Redesigning a nanobody loop by loop against a DUF4440 domain protein

The most distinctive residue at this site is a tryptophan of the target that sits with several phenylalanines in an oily patch, close to a group of acidic residues. The target is a DUF4440 domain-containing protein from an unclassified Acidovorax, and the binder is a nanobody. The structures and binding outcomes described here all came from a structure prediction model; none was measured.

Target sequence: MPATTDLHHQIRQFFDDFVVAFATFDGFLVAQRYAEPCISLDAQGALRSFHSGQEIAGYFQSVLTTYHGEGCRSCRYRDLEVVSMGALSVLATVSWEILRSDGSVVSGWRESYNLLHSDQGWRVFASTDHAG
Starting nanobody sequence: EVQLLESGGGLVQPGGSLRLSCAASGRTSSDVIMAWFRQAPGKERELVSEIFSDGSINYADSVKGRFTISRDNSKNTLYLQMNSLKPEDTAVYYCNAQKLRGLKFQTYWGQGTLVTVSS

Here is the predicted structure of the unmutated complex.
């Protein structure tokens, strides 16, 4: 438990690190933001489970490669909300935007994350895209 | 929300032709993949043809030279021209789109259109 740093600041740092990882377009670096196993729920209500870091990295590499081919180069987030769920977990919600090099927005959505804290820092064990 | 609607199915004699259409409606952006699948009675759904956002195309071996996939982006419509139809082409044909939304691939299916090839 980080005793000296505000929780909201720690979770902001998590998302700042996620932004940095996205910009590398390396699926392994994005996968390091995630716990094993983890699950995701898309905006259509479809569940997907990941059982290994290699599986997560492969999936996100496909996502990153697709966006790169569409001219996307970065992402950003805003409107961070953090709800503490005991000493070892939070529910964090942000609005994402995916950007081209000229700053135009390709995609925007709101997503909630169940994060766990371990000796390796904060990591996602579940994610939920907000529907509709 | 994307909705896919197929049309153009029907009954046709062997050697005949049909053209299937799939109109996409709702909030639209470039699809990563658009595709036709088919499912014959008692069989698993199988890929027939797909077209990627860069325009590259794949066909199942069983339809090469007989079927042609195309898209008209101005009408947001996917087509499948089916020539030299055979009884084994009898199936429900489904339009499929795979679209990246956020950091997740999402798959959309149409309701299907029946193609029957028989004398």
């Amino acid at each position: 438990m980080p005793a000296t740093t505000d929780l909201h600041h720690q979770i902001r740092q998590f998302f700042d690190d996620f932004v940095v990882a996205f910009a590398t377009f390396d699926g392994f670096l994005v996968a390091q933001r995630y716990a094993e196993p983890c699950i995701s729920l898309d905006a259509q209500g479809a569940l997907r489970s990941f059982h290994s870091g290699q599986e997560i990295a492969g999936y996100f590499q496909s996502v990153l490669t697709t966006y790169h081919g569409e001219g996307c180069r970065s992402c950003r987030y805003r409107d961070l909300e953090v709800v503490s769920m005991g000493a070892l977990s939070v529910l964090a919600t942000v609005s994402w935007e995916i950007l081209r090099s000229d700053g135009s927005v390709v995609s925007g959505w709101r997503e909630s994350y169940n994060l766990l804290h371990s000796d390796q820092g904060w990591r996602v064990f579940a994610s939920t895209d907000h529907a509709g | 929300e994307v909705q896919l609607l197929e049309s153009g199915g029907g009954l046709v004699q062997p050697g005949g032709s049909l053209r299937l259409s799939c109109a996409a409606s709702g909030r639209t952006s470039s699809d990563v993949i658009m595709a036709w699948f088919r499912q014959a009675p008692g069989k698993e759904r199988e890929l027939v043809s797909e077209i990627f956002s860069d325009g590259s195309i794949n066909y199942a071996d069983s339809v090469k030279g007989r079927f042609t996939i195309s898209r008209d982006n101005s009408k947001n419509t996917l087509y499948l021209q089916m020539n030299s139809l055979k009884p084994e082409d009898t199936a429900v044909y489904y339009c499929n789109a795979q679209k990246l939304r956020g950091l997740k691939f999402q798959t959309y299916w149409g309701q299907g259109t029946l193609v029957t090839v028989s004398s």

Residues are numbered sequentially along each chain, not by an antibody scheme. The tryptophan is W109 of the target, and its oily neighbors include F18, F22, F60 and V63. The acidic residues are D42, E111 and D129. In the starting nanobody, CDR3 did most of the work: L103 sat against the oily patch, K104 faced the acidic group, and L100, G102, F105, Q106 and Y108 made further contacts. This starting design was the first template. Each mutant was made from the current template and compared with it, and replaced it only if it was a better predicted binder.

The first mutant combined L100->F, G102->H and F105->L, all in CDR3. L100 had packed against the target's V63, T66 and Y67. G102 had given a backbone hydrogen bond to Y67, and F105 one to Y59, while the F105 ring rested on Y59, S62 and V63. The mutant came out far behind in the prediction, so the template stayed as it was. The model could not place the mutated residues reliably, so no new contacts can be read. One plausible reason is crowding, since phenylalanine is larger than leucine and histidine much larger than glycine.

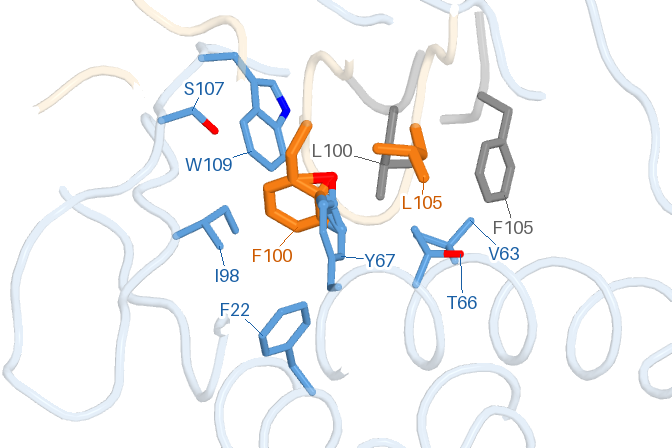
Close-up of L100->F and F105->L, with the old side chains in gray, the new ones in orange and target residues, including V63, T66, Y67 and W109, in blue. Only one of the repeated predictions is pictured each time, with dashes for its possible hydrogen bonds; the text counts only contacts that most of the models share.

The next mutant paired L100->F and G102->H with K104->G. In the template, K104 formed salt bridges with the target's E111 and D129, hydrogen-bonded to S127, and packed on S40, L41, D42 and D129. L100 and G102 had the contacts already described. The predicted effect was strongly negative, and the template was kept. Again there was no dependable placement to interpret. Glycine has no charged side chain to offer the acidic group, which may have added to the trouble, but the three mutations cannot be separated.

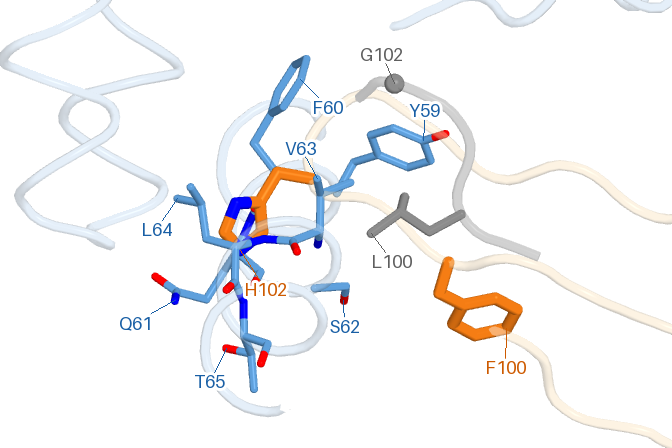
Close-up of L100->F and G102->H laid onto the earlier design's pose, with target residues Y59, F60, S62 and V63 among those drawn.

V32->H in CDR1 was then combined with G102->I and F105->N. V32 had made only glancing contact with the target's T66, whereas G102 and F105 held their backbone hydrogen bonds to Y67 and Y59. This mutant was a much poorer predicted binder, and none of its mutations was carried forward. The model gave no trustworthy position for the new side chains. Asparagine is polar and probably a poor substitute for phenylalanine beside V63, though the other two mutations may have mattered as much.

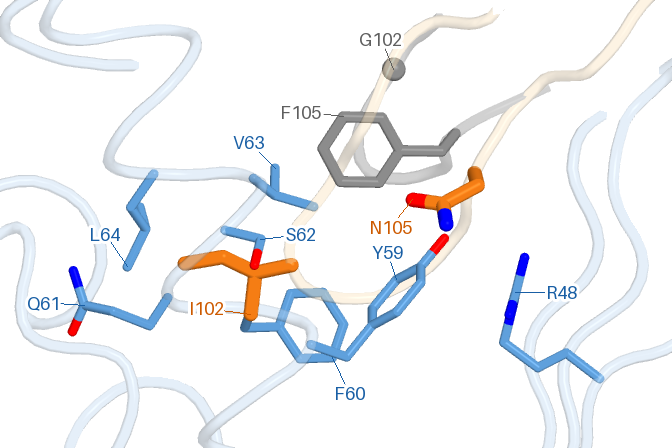
Close-up of G102->I and F105->N laid onto the earlier design's pose, with target residues R48, Y59, S62 and V63 among those drawn.

Another mutant carried V32->F, L100->F and F105->G. The old residues touched T66 lightly (V32), packed on V63, T66 and Y67 (L100), and covered Y59, S62 and V63 (F105). The mutant was expected to hurt binding badly, and the template did not change. Its contacts could not be assigned with confidence. F105->G removed a whole aromatic side chain, a likely loss of oily contact, but its share of the damage is unknown.

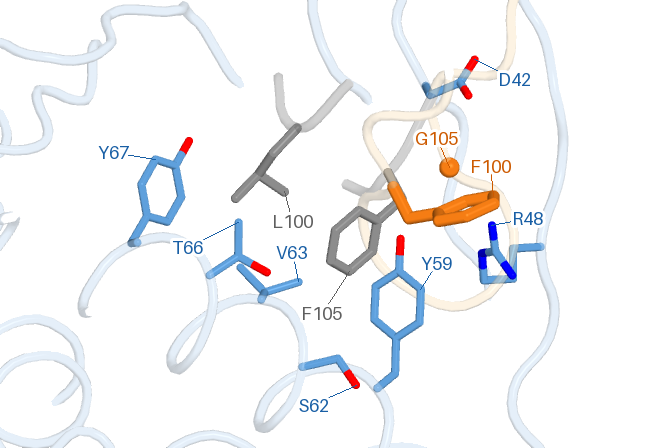
Close-up of L100->F and F105->G laid onto the earlier design's pose, with target residues Y59, S62, V63 and Y67 among those drawn.

R101->I, F105->S and Y108->T came next. R101 had lightly touched the target's A43, Y67, D129 and H130, F105 had its contacts around Y59, and Y108 packed on Q44. In the prediction this mutant fell far behind, leaving the template in place. No reliable new contacts emerged. Serine is small and polar, so it probably could not replace the oily surface of F105, but R101->I also removed a positive charge near D129.

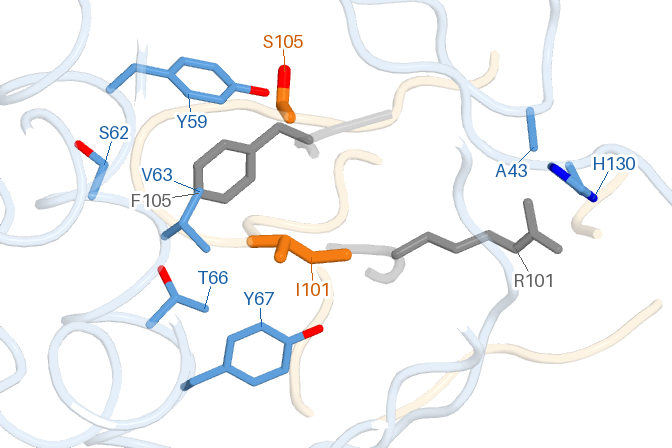
Close-up of R101->I and F105->S laid onto the earlier design's pose, with target residues A43, Y59, V63 and H130 among those drawn.

The following mutant joined L100->F to R101->K and Y108->A. In the template, L100 packed on V63, T66 and Y67 of the target, R101 made its light contacts near D129, and Y108 lay against Q44. The predicted effect was severely negative, and all three mutations were dropped. The interface was too uncertain to describe. Lysine keeps the positive charge of arginine, so loss of charge at position 101 does not explain this result.

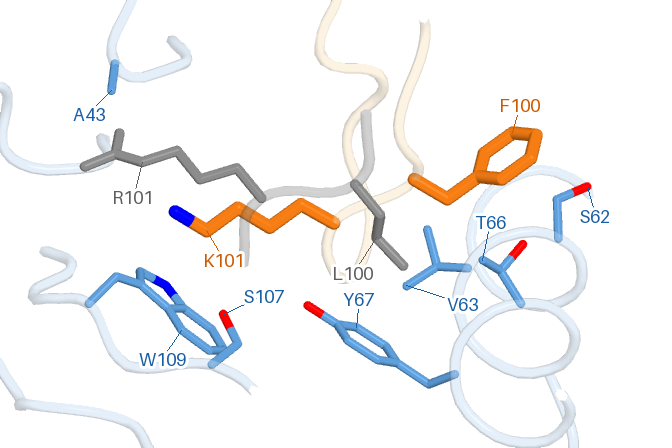
Close-up of L100->F and R101->K laid onto the earlier design's pose, with target residues A43, V63, T66 and Y67 among those drawn.

Y108->L was tested alone. The tyrosine had packed on the target's Q44. The mutant came out level with the template in the prediction, so the template was retained. L108 had no steady contact with the target, and the binder's Q106 no longer packed on D42. Because these losses changed so little, the Y108 side chain probably contributed little to predicted binding.

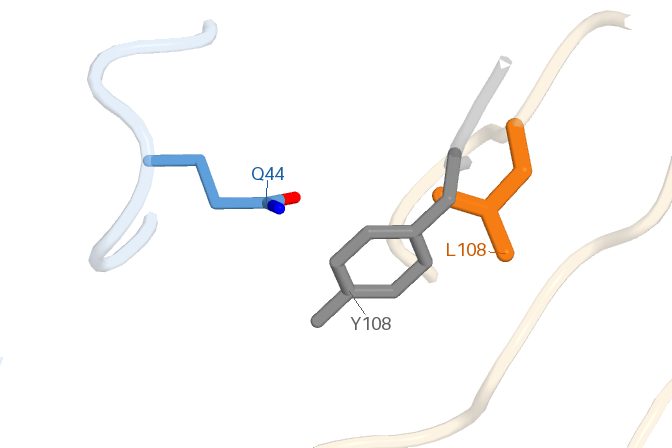
Close-up of Y108->L beside target residue Q44.

Another CDR3 mutant combined L103->F, K104->H and T107->S. L103 had packed on F18, F22, F60, V63 and W109 in the oily patch. K104 had its salt bridges to E111 and D129 and its hydrogen bond to S127, and T107 only brushed Q44. This mutant came out ahead in the prediction, and all three mutations entered the template. F103 stayed in the patch, now touching W96 as well but no longer V63. H104 kept only its packing on D42, S107 still brushed Q44, and the binder's R101 now packed on A43. The contacts do not explain the gain, since salt bridges were lost, and the credit cannot be divided.

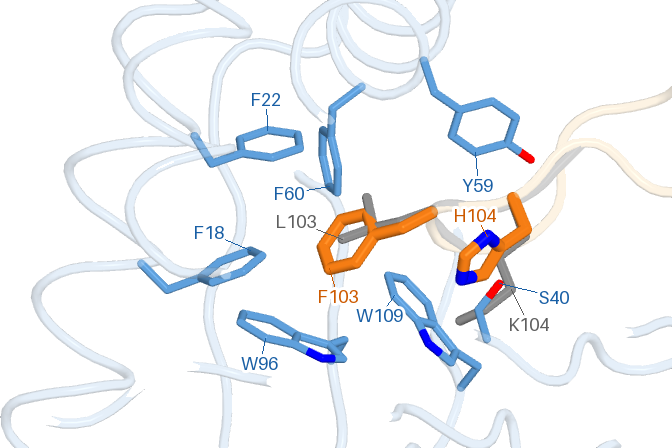
Close-up of L103->F and K104->H, with target residues F18, F22, F60, W96 and W109 among those drawn.

On this new template, D31->E in CDR1 was combined with F105->W and S107->R. D31 had sat close to the target's E70, a residue of the same negative charge. F105 had its backbone hydrogen bond to Y59 and packed on Y59, S62 and V63, while S107 barely met Q44. The mutant was predicted to bind about as well as the template, which was therefore kept. E31 packed on T66 and E70. W105 kept the backbone bond to Y59, touched T66 and added a hydrogen bond to S62. R107 gave a backbone hydrogen bond to Q44 but lay near R48, another positive charge, and F103 also reached I98. The new contacts may have been offset by the like charges at positions 31 and 107.

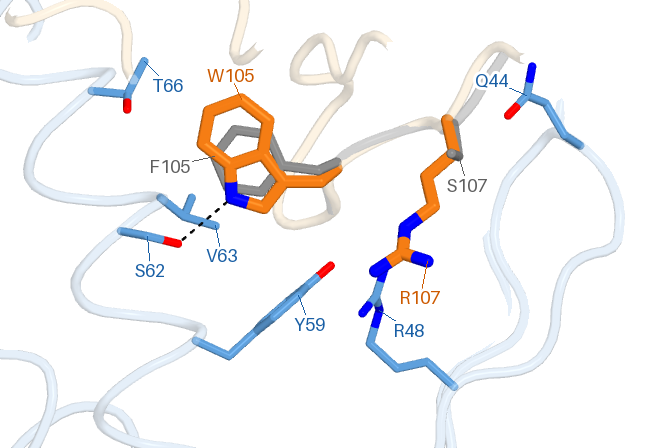
Close-up of F105->W and S107->R, with target residues Q44, R48, Y59, S62 and T66 among those drawn.

G102->F was examined by itself. The glycine's contribution was its backbone hydrogen bond to the target's Y67. The mutant was a far poorer predicted binder, and G102 stayed in the template. F102 could not be placed with confidence. As this was the only mutation, the drop belongs to it, and the likeliest reason is that a large ring did not fit where glycine had no side chain at all.

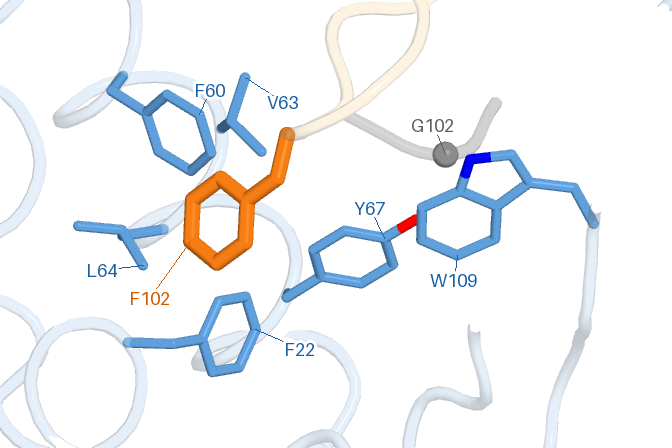
Close-up of G102->F laid onto the earlier design's pose, with target residues F22, F60, Y67 and W109 among those drawn.

D31->I, F103->L and F105->W were then made together. D31 still lay near E70, F103 packed on F18, F22, F60, W96 and W109, and F105 covered Y59, S62 and V63. The predicted effect was neutral, and the template stayed put. I31 found no steady contact. L103 kept F18, F22 and F60 but lost both tryptophans. W105 held its backbone bond to Y59, packed on T66 too, and hydrogen-bonded to S62. H104 gained hydrogen bonds to S40 and Y59 and packed on F50. Gains and losses may have balanced, but this mutant alone cannot show which mutation did what.

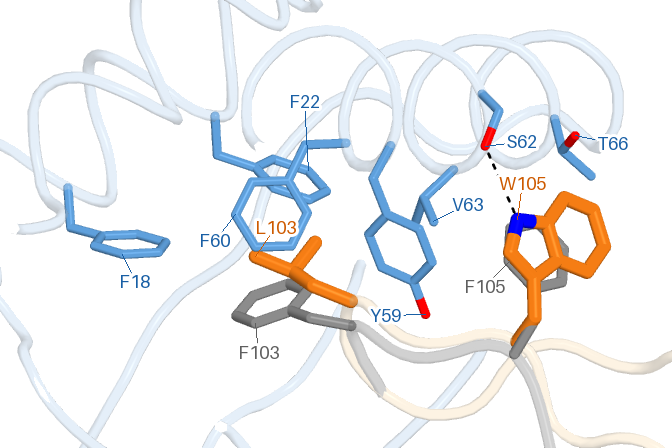
Close-up of F103->L and F105->W, with target residues F18, F22, Y59, F60 and S62 among those drawn.

A further mutant combined D31->L, R101->K and G102->I. In the template, D31 was close to E70, R101 packed on A43 and formed a salt bridge with D129, and G102 made its backbone hydrogen bond to Y67. The mutant came out far behind in the prediction, so nothing was carried forward. No dependable contacts were modelled. Isoleucine is much bulkier than glycine, which may have disturbed the loop, although the other mutations were not tested separately here.

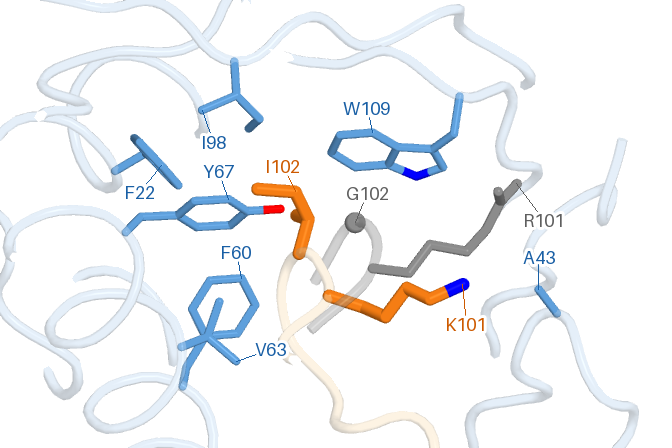
Close-up of R101->K and G102->I laid onto the earlier design's pose, with target residues A43, F60, V63 and Y67 among those drawn.

D31->I was next made alone. The aspartate's main feature was its closeness to the like-charged E70 of the target. The mutant was expected to help, and I31 joined the template. The isoleucine itself made no steady contact, while H104 gained a hydrogen bond to Y59. The benefit probably came from removing a negative charge that faced another one.

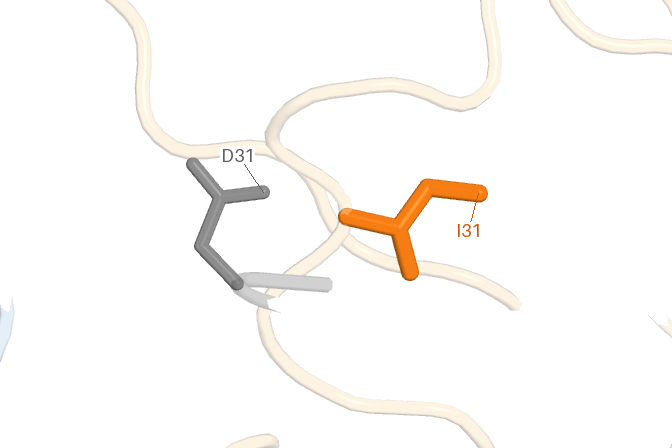
Close-up of D31->I with the old binder laid onto the new pose; no target residue is close enough to be drawn.

With I31 in place, F103->L was tested alone. F103 had packed on F18, F22, F60, W96 and W109 of the target. This mutant and the template were predicted to be about equal, so F103 was kept. L103 still reached F18, F22 and F60, picked up V63 and gave up the two tryptophans, while the binder's R101 packed on D129. Both side chains are oily, which probably explains why either suited this patch.

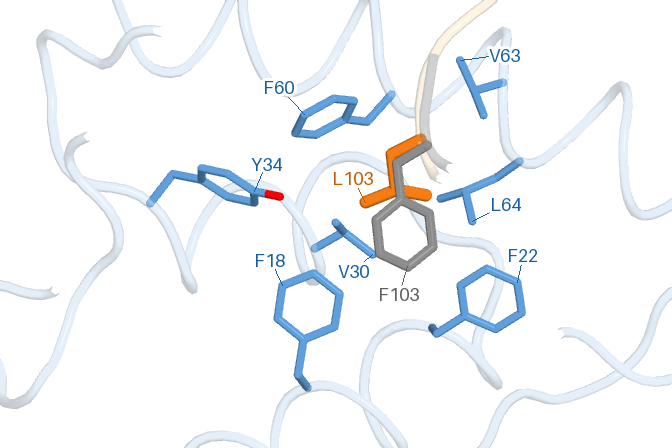
Close-up of F103->L, with target residues F18, F22, F60 and V63 among those drawn.

L100->T, R101->H and S107->T followed as a group. L100 had packed on V63, T66 and Y67, R101 had packed on A43 and held its salt bridge with D129, and S107 had given a backbone hydrogen bond to the target's Q44. This was a plainly poorer predicted binder, and the template was unchanged. T100 kept T66 and Y67 but lost V63. H101 made only light contacts, with no salt bridge, while T107 preserved the backbone bond to Q44. Threonine is smaller and more polar than leucine, so it probably suited V63 less well, but the change at R101 may be equally to blame.

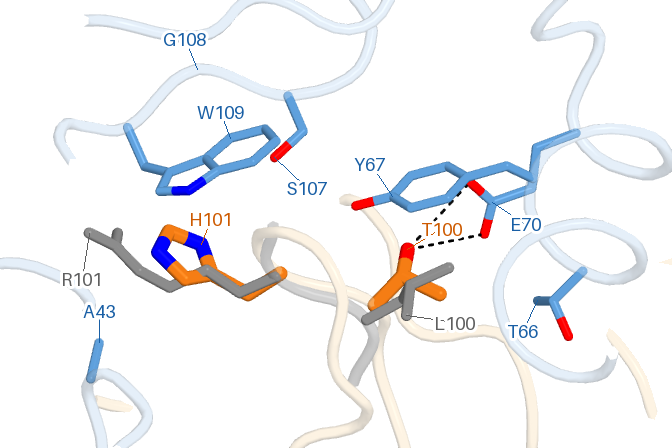
Close-up of L100->T and R101->H, with target residues A43, T66, Y67 and W109 among those drawn.

Another mutant placed L100->F, G102->Y and S107->N together. The old residues supplied packing on V63, T66 and Y67 (L100), a backbone hydrogen bond to Y67 (G102) and another to Q44 (S107). Predicted binding dropped sharply, and the template was retained. The model settled on no reliable arrangement for the new residues. Tyrosine in place of glycine again added a large ring, a probable source of crowding, though the mutations were not separated.

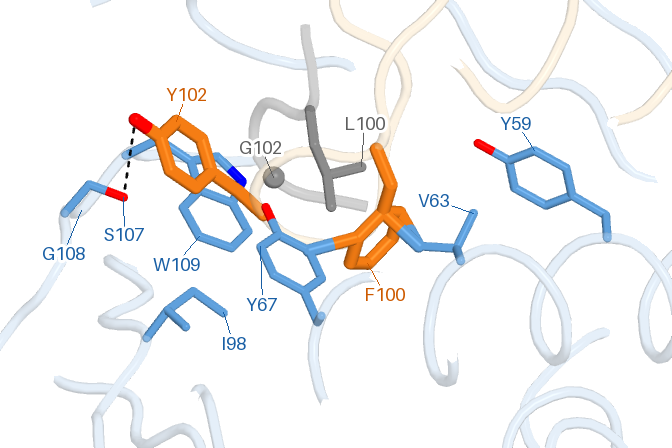
Close-up of L100->F and G102->Y, with target residues Y59, V63, Y67 and W109 among those drawn.

S30->L in CDR1, S53->Y in CDR2 and F105->L in CDR3 were combined next. Neither serine had a steady contact with the target. F105 gave backbone hydrogen bonds to R48 and Y59, and its ring packed on Y59, S62, V63 and T66. The mutant came out far ahead in the prediction, and all three mutations were carried into the template. L30 packed on Y67, E70 and V106. Y53 packed on T66, G69 and E70, and its side chain hydrogen-bonded to E70 and to the backbone of G69. L105 touched only Y59 but kept the backbone bond to it. V32 and F52 now packed on S62, and F103 gained a backbone bond to Y59, while H104 lost its bond there. The new contacts from CDR1 and CDR2 probably outweighed the smaller footprint of L105, but the three effects were not isolated.

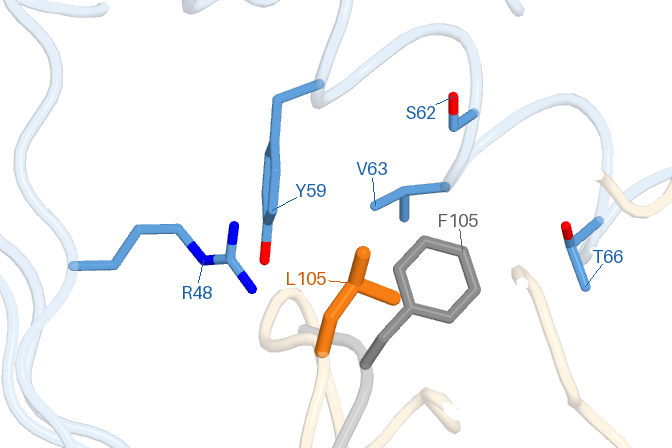
Close-up of F105->L, with target residues R48, Y59, S62, V63 and T66 drawn.

Y53->D was then made alone. The tyrosine had its packing on T66, G69 and E70 and its two side-chain hydrogen bonds. The mutant was a poorer predicted binder, clearly though not drastically, and Y53 was kept. D53 hydrogen-bonded to T66 but lost the earlier contacts, and F52 no longer packed on S62. Aspartate is smaller than tyrosine and shares E70's negative charge, so it was probably a poor match for this spot.

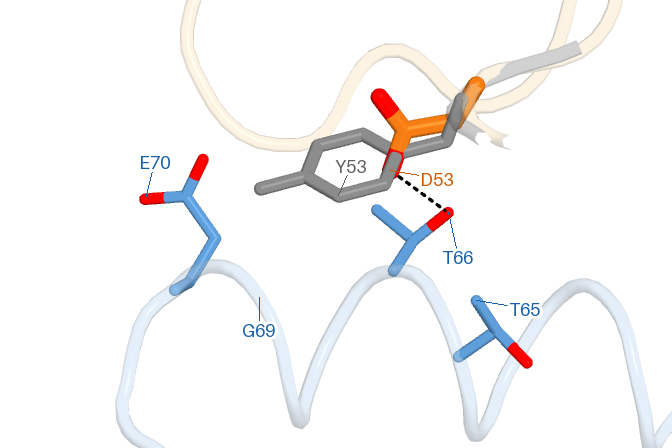
Close-up of Y53->D, with target residues T65, T66, G69 and E70 drawn.

The best design overall was therefore the template carrying S30->L, D31->I, S53->Y, L103->F, K104->H, F105->L and T107->S. It was predicted to bind far better than the starting nanobody, and its interface was modelled with confidence.

Final nanobody sequence: EVQLLESGGGLVQPGGSLRLSCAASGRTSLIVIMAWFRQAPGKERELVSEIFYDGSINYADSVKGRFTISRDNSKNTLYLQMNSLKPEDTAVYYCNAQKLRGFHLQSYWGQGTLVTVSS

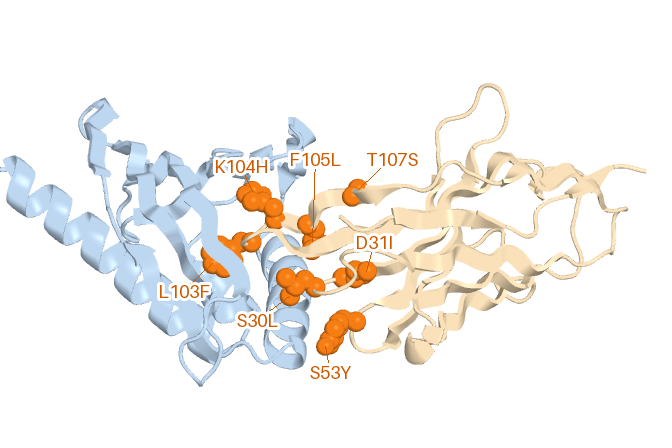
The whole final complex, with the target in pale blue, the binder in pale orange, and the side chains that differ from the start as orange spheres.

What this target wanted from a binder, as far as the predictions go, began with an oily side chain at position 103 for the patch of F18, F22, F60 and W109. Leucine and phenylalanine served about equally well when swapped alone. Position 102 favored glycine: phenylalanine alone was very damaging, and every mutant with a larger residue there fared badly. Leucine was the favored choice at position 100, because mutants with phenylalanine or threonine there all fell behind, though always with other mutations present.

Near E70, the predictions favored avoiding negative charge. Isoleucine was better than aspartate at position 31, and tyrosine was better than aspartate at position 53, where it could both pack and hydrogen-bond. Leucine at position 30 looked promising beside Y67 and V106, but it was never tested apart from its partners.

Arginine at position 101 was worth keeping for its salt bridge with D129, with the caution that its replacements were tested only in groups. At position 104, histidine was part of a better mutant even though lysine's salt bridges were lost, so more charge there was not clearly an advantage. Position 105 accepted leucine or tryptophan in some settings, while the mutants with glycine, serine or asparagine there did badly, again in company. Positions 107 and 108 appeared less demanding: serine, threonine and arginine at 107 all allowed a backbone bond to Q44, and losing the tyrosine at 108 made little difference. Overall, the predictions favored a compact, glycine-containing CDR3 with oily residues at the patch, supported by uncharged contacts from CDR1 and CDR2 around E70.